Biochemist: The target is a toxin from Aurantimonas sp. 22II-16-19i: MKIAWSDEKDAILKQQYGFGFDRVVVALSAERLLDERAHPNRVRYPHQYQWIVEIDGYAWVVPFVRRADGVFFKTMYPSRKATKHYLESRK

The starting antibody Fv, with heavy (HC) and light (LC) chains each numbered sequentially, is: VH: EVQLVESGGGLVQPGGSLRLSCAASGYTSIILAIHWVRQAPGKGLEWVARVNNLINETSYNQKFKGRFTLSVDNSKNTAYLQMNSLRAEDTAVYYCARNDPRWWGQGTLVTVSS VL: DIQMTQSPSSLSASVGDRVTITCRSSQSILGSDGKNYLHWYQQKPGKAPKLLIYTADRLQSGVPSRFSGSGSGTDFTLTISSLQPEDFATYFCSQSYSEPTTFGQGTKVEIK

Backbone model:
């Protein structure tokens, strides 16, 4: 399948986090997908979906849209809430 | 909520062929990785094949000696298991599953009998 | 191939009991990333397996907190802290460290 993103957004992410969308592809190829969901703001983003992906021990939220033969990544950001929910053992 | 639905199982004679389908549905319905795993009646689980759809890489349990072929149709969000030269010992419920496997379908029964 | 051996093959227990199931791999399944590629599944008659625990000790979303996993390398344990009526099922471990993916023979948990 085809995966695409904005080169401008990727550059912003690399400045902000030290890496960009290519790390999402690496993590997905290593079967680090933790969950899939519709975007929680369905009124504003009715066609966006989210992958929850593990990168370097943290959960990252990756909003995307579908295309006929793949996906387009919109952005990515780390989530403390998702990290607690998906990656921390319960006691 | 992600769902996988297998179909295409049924009764087939030895030496016959059958194509199983695994349709992804739910929020994204995008196929990233799919496993096929089978369970013979009263037996344990046996891994059949996996596809990594991101890099177009497939791998197979060598036990099946190239008799089975896994493919993905992204326009239909469906994975296929083509099974050829079927034998009685191939009788099983065939499951598709995502990731390691994380999400399993309901299974489809394949019966190979004269 | 990596062989997965479960113990016991079956057990009888009452509601409220603490249940422990073990799984041993024929070689280490601890990856260079520090993760144990060991997963636990529950299967009820006529149903598909359901993931409970992934990478040895992480609880799958929607699975009750009475389920927990532990262990590293070759020796792993699934624990049910207080058995409930819906927990009577067969439990399988699996490894995804190396292909072919392999499964334990299963442990049947029956009502006493």
């Amino acid at each position: 399948m085809k995966i695409a993103w904005s080169d401008e957004k990727d550059a912003i992410l690399k400045q902000q986090y030290g890496f960009g969308f290519d790390r999402v592809v690496v993590a997905l190829s290593a079967e680090r997908l933790l969950d899939e969901r519709a975007h929680p703001n369905r009124v504003r983003y009715p066609h966006q979906y989210q992958w929850i992906v593990e990168i370097d021990g943290y959960a990252w939220v990756v909003p995307f849209v579908r295309r006929a033969d793949g996906v387009f990544f919109k952005t990515m950001y780390p989530s403390r809430k998702a990290t607690k929910h998906y990656l921390e053992s319960r006691k | 909520e992600v769902q996988l639905v297998e179909s295409g199982g049924g009764l087939v004679q030895p030496g016959g062929s059958l194509r199983l389908s695994c349709a992804a549905s739910g929020y994204t319905s995008i196929i990233l990785a799919i496993h096929w795993v089978r369970q013979a009646p009263g037996k344990g689980l046996e891994w059949v094949a996996r596809v990594n759809n991101l890099i177009n890489e497939t791998s197979y349990n060598q036990k099946f000696k190239g008799r089975f072929t896994l493919s993905v149709d992204n326009s239909k969000n469906t994975a296929y298991l083509q099974m050829n030269s079927l034998r009685a010992e191939d009788t099983a419920v065939y499951y598709c599953a995502r990731n390691d496997p994380r999400w399993w379908g309901q299974g489809t029964l394949v019966t190979v009998s004269s | 191939d990596i062989q997965m051996t479960q113990s016991p093959s079956s057990l009888s227990a009452s509601v409220g009991d603490r249940v422990t199931i073990t799984c041993r791999s024929s070689q280490s399944i601890l990856g260079s990333d520090g993760k144990n590629y060991l997963h636990w599944y529950q299967q009820k008659p006529g149903k598909a397996p359901k993931l409970l625990i992934y990478t040895a000790d992480r609880l799958q979303s929607g699975v009750p907190s009475r389920f927990s996993g532990s262990g590293s390398g070759t020796d792993f344990t699934l624990t049910i802290s207080s058995l409930q009526p819906e927990d009577f099922a067969t439990y399988f471990c699996s490894q995804s460290y190396s292909e072919p993916t392999t499964f334990g023979q299963g442990t049947k948990v029956e009502i006493k």

Structural biologist: All structures and substitution effects here are computed predictions, not measurements.

Biochemist: One candidate has methionine in place of HC Ile31, which grazes target Met1, and tyrosine in place of LC Asp33, which salt-bridges target Arg32. Which binds more strongly, candidate or starting baseline?

Structural biologist: The baseline, predictions say. The candidate has no reliable pose. Tyrosine gives up the charge pairing, but either substitution could be responsible.

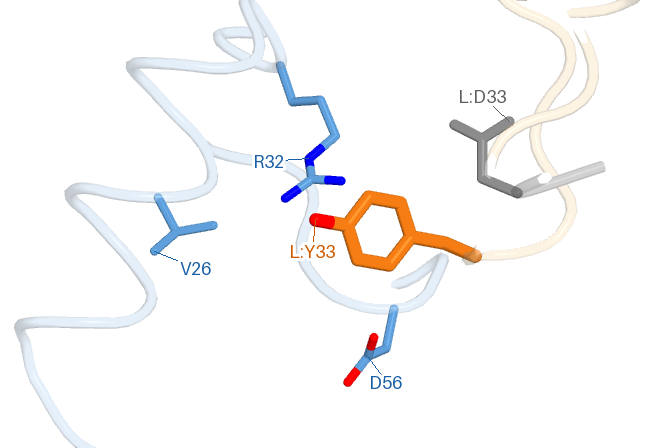
Tyrosine (orange) in place of LC Asp33 (gray), with target Val26, Arg32 and Asp56 (blue). Throughout, dashed lines are the polar contacts of just the one model drawn; some don't hold up in repeat predictions, and the text doesn't count them.

Biochemist: HC Thr28 hydrogen-bonds to target Glu36, and HC Leu54 lies against target Met1, Ile3, Leu28 and Ser29. Do glycine and phenylalanine in their respective places outperform the baseline?

Structural biologist: No, they are predicted to underperform, and the pose is uncertain. Glycine removes a hydroxyl, while phenylalanine may crowd leucine's niche.

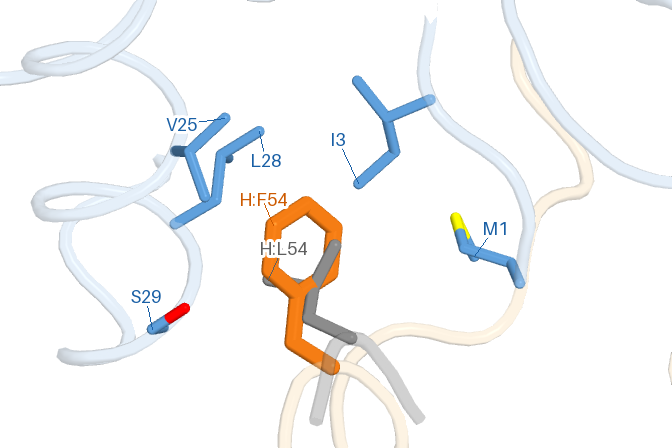
Phenylalanine in place of HC Leu54, with target Met1, Ile3, Leu28 and Ser29.

Biochemist: Take tryptophan in place of HC Tyr27, tyrosine in place of HC Ile30 and asparagine in place of LC Tyr54. The originals touch target Glu36–Ala38, Trp51 and Tyr86, respectively. Is my colleague right to expect poorer binding?

Structural biologist: No, predicted binding is comparable. HC Tyr30 hydrogen-bonds to the target's backbone at Arg67 and Gly70, perhaps offsetting reduced packing by HC Trp27 and lost contact at LC Asn54.

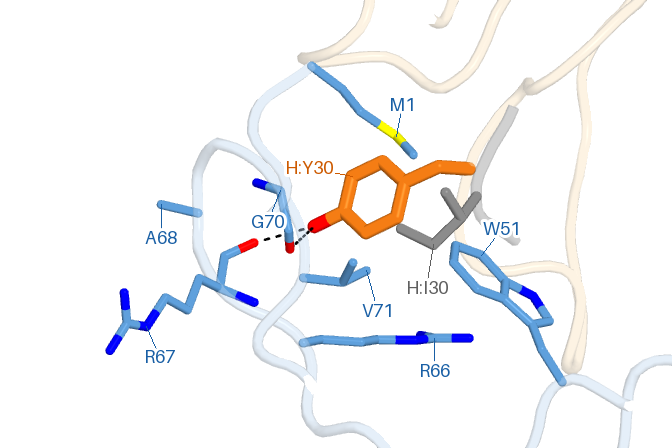
Tyrosine in place of HC Ile30, with target Trp51, Arg67 and Gly70.

Biochemist: HC Gly26 has no lasting contact, and HC Ala33 brushes target Glu31. Do tyrosine and valine in their respective places reduce affinity?

Structural biologist: No, predicted affinity increases, making this the baseline. HC Tyr26 rests against target Glu36, HC Val33 against Glu31, and HC Trp103 gains Leu33 and Leu34. The larger side chains probably fill unused space.

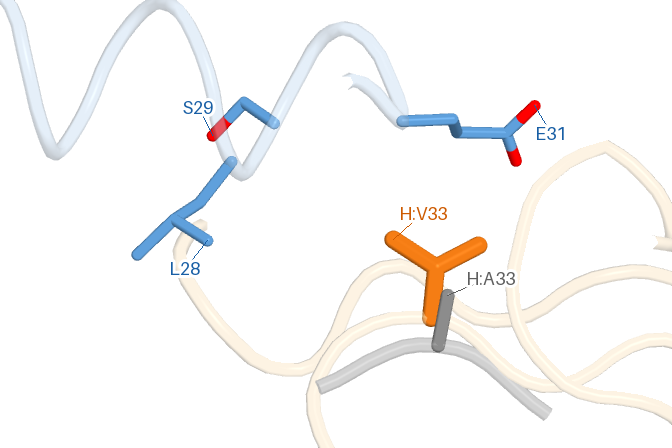
Valine in place of HC Ala33, with target Leu28, Ser29 and Glu31.

Biochemist: Rank aspartate in place of HC Asn53, which only skims target Met1, against the baseline.

Structural biologist: The candidate is predicted to be stronger and is carried forward. Aspartate forms a salt bridge with target Lys2, so complementary charge plausibly explains this lone substitution's gain.

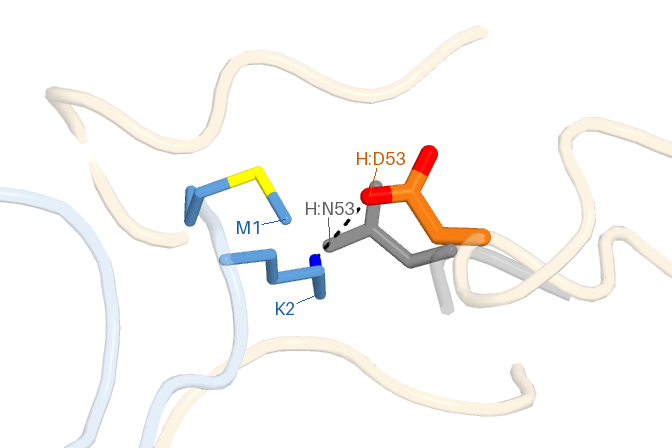
Aspartate in place of HC Asn53, with target Met1 and Lys2.

Biochemist: HC Ile30 contacts target Lys2, Trp51 and Arg66, among others; LC Tyr37 hydrogen-bonds to target Arg32. Do leucine and aspartate in their respective places outperform the baseline?

Structural biologist: No, they fall far below it in the prediction. LC Asp37 pairs with target Arg32, but HC Leu30 loses Lys2 and Arg66, and the Lys2 salt bridge disappears. Leucine's different branching may shift the loop.

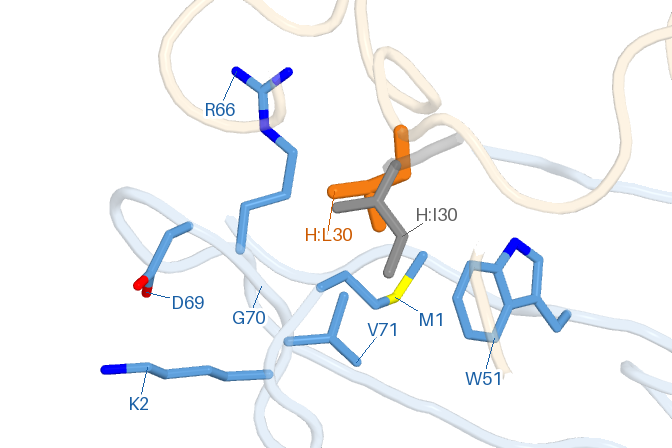
Leucine in place of HC Ile30, with target Lys2, Trp51 and Arg66.

Biochemist: Consider aspartate in place of HC Tyr27, phenylalanine in place of HC Leu32 and glutamine in place of LC Tyr37. The originals contact target Arg66, Trp51 and Arg32, respectively. Is my colleague's expectation of weaker binding justified?

Structural biologist: Yes, predicted binding is far weaker. HC Phe32 reaches more hydrophobic residues, but LC Gln37 loses contact, and HC Asp27, hydrogen-bonding to target Tyr49, may bring unfavorable charge near Glu36. Their effects cannot be separated.

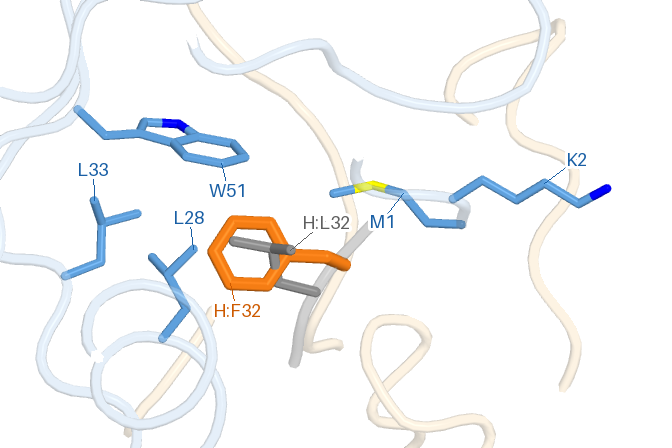
Phenylalanine in place of HC Leu32, with target Met1, Leu28, Leu33 and Trp51.

Biochemist: HC Pro101 lacks stable contacts, while LC Asp57 shares a backbone hydrogen bond with target Arg90. Do leucine and serine in their respective places reduce affinity?

Structural biologist: No, computed affinity rises, and both join the baseline. HC Leu101 holds no contact and LC Ser57 just grazes target Ser89, so their own contacts don't explain it. Elsewhere, HC Thr28 regains target Glu36 and Arg66 as contacts with Lys2 fade.

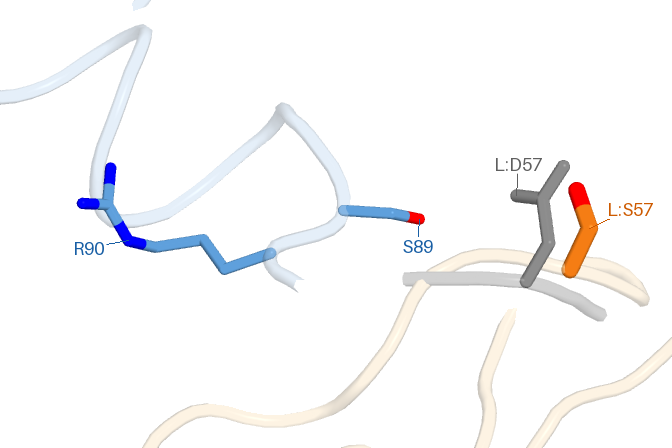
Serine in place of LC Asp57, with target Ser89 and Arg90.

Biochemist: Rank leucine in place of HC Tyr26, which leans on target Glu36, plus glycine in place of LC Ser57, which grazes target Ser89.

Structural biologist: Candidate and baseline look equivalent in the prediction, so the baseline stays. Leucine loses Glu36 and glycine still grazes Ser89, suggesting neither original side chain is essential.

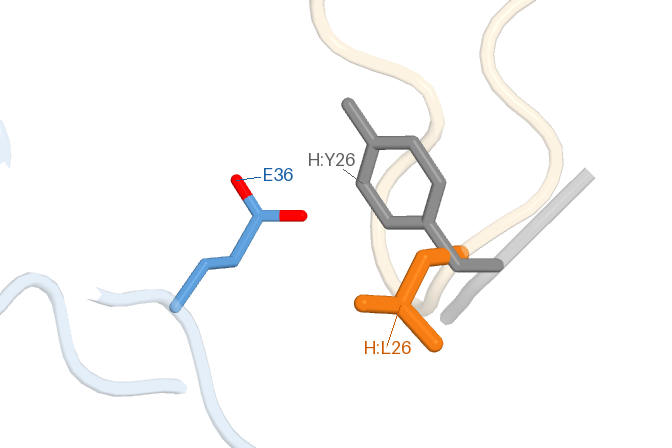
Leucine in place of HC Tyr26, with target Glu36.

Biochemist: HC Asn99 hydrogen-bonds to the target's backbone at Glu31 and Leu33; LC Lys35 salt-bridges target Glu54. Do histidine and isoleucine in their respective places outperform the baseline?

Structural biologist: No, they are predicted to underperform. Histidine keeps the packing without the hydrogen bonds, and isoleucine cannot pair with Glu54. Either polar loss could matter.

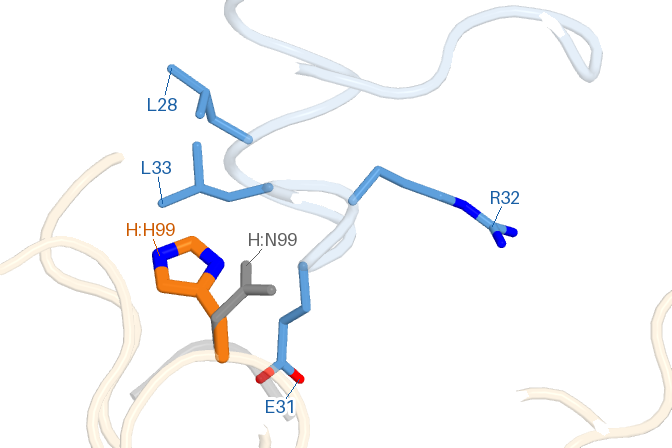
Histidine in place of HC Asn99, with target Glu31 and Leu33.

Biochemist: Take isoleucine in place of HC Tyr27, aspartate in place of LC Tyr37 and phenylalanine in place of LC Tyr54. The first tyrosine touches target Arg37, Ala38 and Tyr49; the others hydrogen-bond to target Arg32 and Tyr86. My colleague expects poorer binding. Do you?

Structural biologist: No, modelled binding is stronger, and this becomes the baseline. HC Ile27 adds target Glu36, LC Asp37 salt-bridges Arg32, and LC Phe54 nestles against Leu34 and Leu87, which may suit a ring without a hydroxyl. No single substitution can claim the credit.

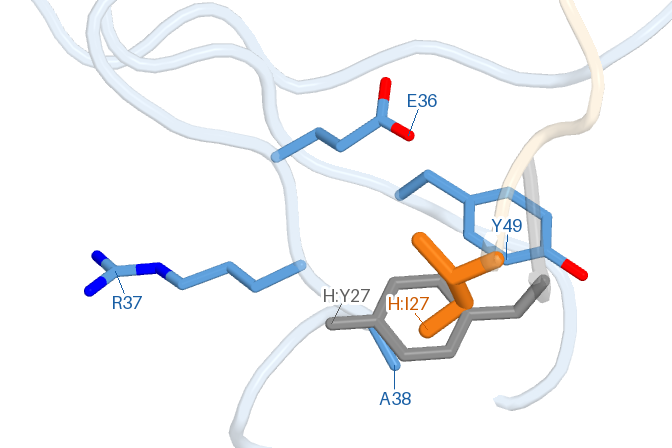
Isoleucine in place of HC Tyr27, with target Glu36, Arg37, Ala38 and Tyr49.

Biochemist: HC Asn52 hydrogen-bonds to target Ser29, and LC Asp37 pairs with target Arg32. Do tyrosine and glutamine in their respective places reduce affinity?

Structural biologist: Yes, predicted affinity drops sharply. Tyrosine turns to target Glu31, perhaps being too long for Ser29, and glutamine loses the salt bridge.

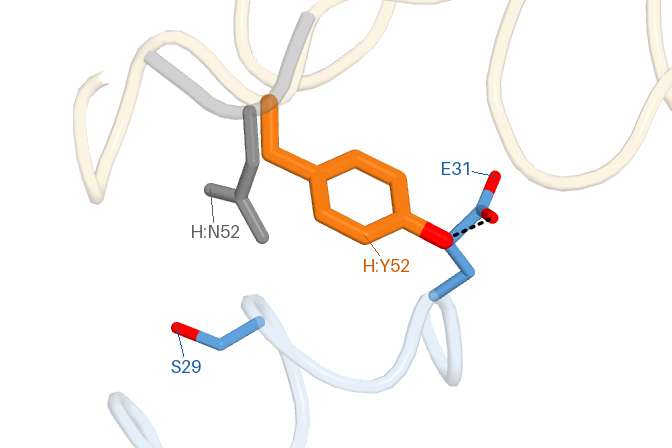
Tyrosine in place of HC Asn52, with target Ser29 and Glu31.

Biochemist: How does serine in place of LC Asp37, that partner of target Arg32, rank on its own?

Structural biologist: Level with the baseline, by prediction, so aspartate stays. Serine makes no lasting contact, so the bridge seems dispensable, and its loss alone probably doesn't explain the previous drop.

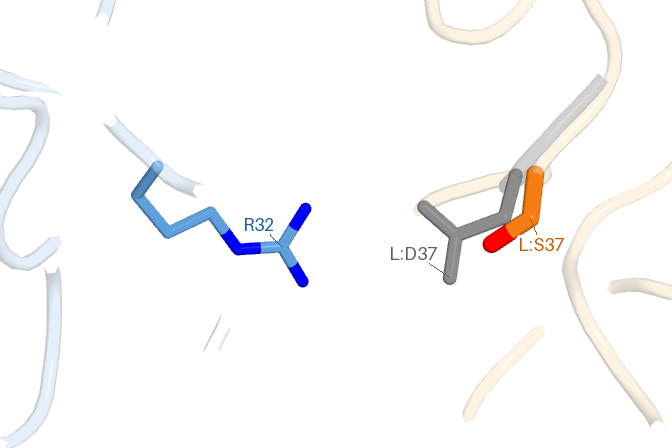
Serine in place of LC Asp37, with target Arg32.

Biochemist: HC Trp103 covers target Leu33, Leu34 and Asp35. Does tyrosine in its place, with glutamate in place of Arg32's partner LC Asp37, outperform the baseline?

Structural biologist: No, it is predicted to underperform. Glutamate keeps the salt bridge, but tyrosine only hydrogen-bonds to target Leu34's backbone, and HC Arg102 and LC Phe54 lose that leucine too. Reduced hydrophobic burial is the likelier cause.

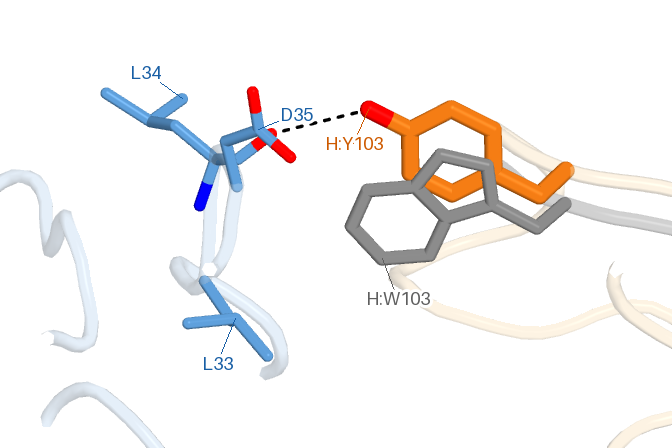
Tyrosine in place of HC Trp103, with target Leu33, Leu34 and Asp35.

Biochemist: LC Leu59 touches target Glu88 and Arg90; LC Ser61 touches target His85 and Tyr86. With tyrosine and histidine in their respective places, is binding poorer, as my colleague thinks?

Structural biologist: No, predicted binding is comparable, leaving the baseline unchanged. Tyrosine adds a hydrogen bond to Glu88, while histidine lies against His85 but loses serine's hydrogen bond. These may cancel.

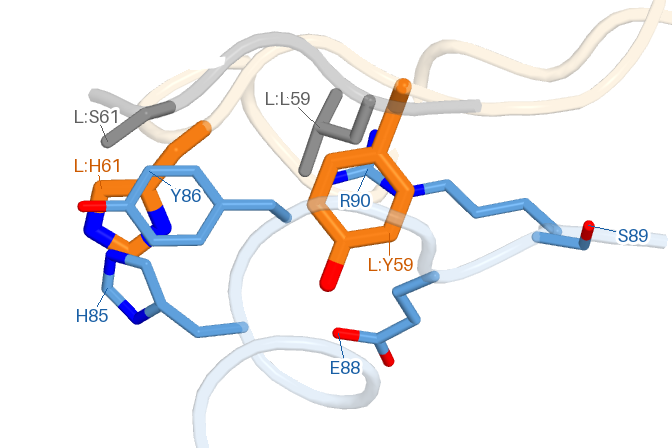
Tyrosine and histidine in place of LC Leu59 and Ser61, with target His85, Tyr86, Glu88 and Arg90.

Biochemist: Take asparagine in place of HC Tyr26, alanine in place of LC Leu59 and arginine in place of LC Ser61. The originals touch target Glu36, Arg90 and His85, respectively. Is affinity reduced?

Structural biologist: No, computed affinity seems steady. Asparagine hydrogen-bonds to target Glu36, alanine keeps the backbone bond to Glu88, and arginine salt-bridges Asp35. Water may compete for the added polar contacts, limiting their value.

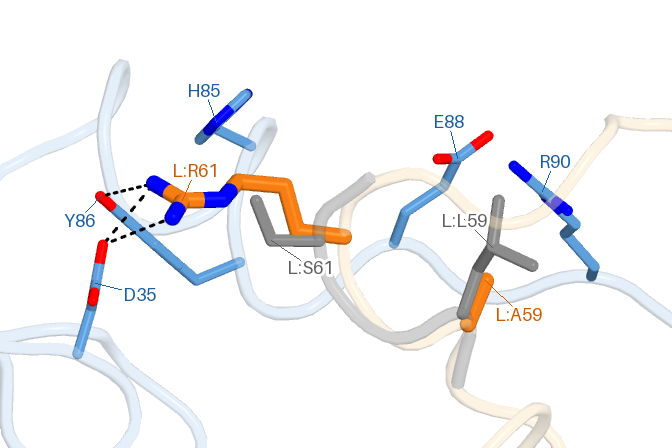
Alanine and arginine in place of LC Leu59 and Ser61, with target Asp35, His85, Glu88 and Arg90.

Biochemist: Which design is best overall?

Structural biologist: The baseline with HC Tyr26, Ile27, Val33, Asp53 and Leu101, and LC Asp37, Phe54 and Ser57. It has a confidently modelled interface and is predicted to bind far better than the start: VH: EVQLVESGGGLVQPGGSLRLSCAASYITSIILVIHWVRQAPGKGLEWVARVNDLINETSYNQKFKGRFTLSVDNSKNTAYLQMNSLRAEDTAVYYCARNDLRWWGQGTLVTVSS VL: DIQMTQSPSSLSASVGDRVTITCRSSQSILGSDGKNDLHWYQQKPGKAPKLLIFTASRLQSGVPSRFSGSGSGTDFTLTISSLQPEDFATYFCSQSYSEPTTFGQGTKVEIK

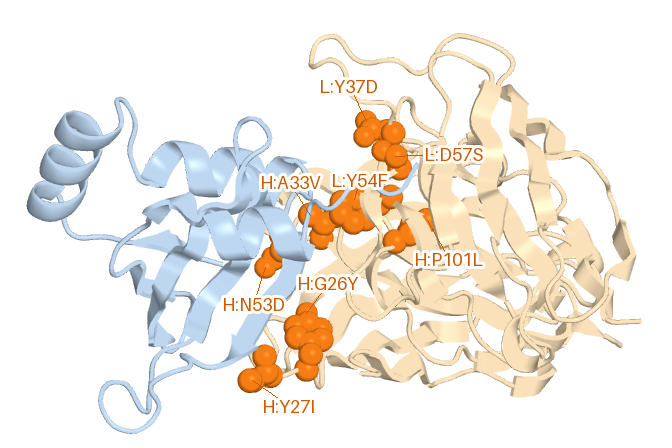
The final complex, with target pale blue, binder pale orange and substituted side chains as orange spheres.

Biochemist: What does this target want from a binder?

Structural biologist: The predictions favor hydrophobic cover: HC Trp103 and LC Phe54 around target Leu34, HC Ile27 by Ala38 and Tyr49, HC Ile30 and Leu32 on Trp51, and HC Leu54 by Ile3 and Leu28. They favor small polar side chains at HC 28 and 52, bonding to target Glu36 and Ser29, and opposite charges: HC Arg98 with target Glu36, LC Asp33 with Arg32, and LC Lys35 and Arg58 with Glu54. HC Asp53 helps as a lone substitution, though its bridge to target Lys2 does not persist.

HC 26 and LC 57, 59 and 61 seem tolerant, and LC 37 accepts aspartate or serine. On evidence from combined substitutions only, the predictions discourage aromatics at HC 32, 52 and 54, leucine at HC 30, histidine at HC 99, shrinking HC Thr28 or Trp103, aspartate at HC 27, glutamine at LC 37, and removing the charges at LC 33 and 35.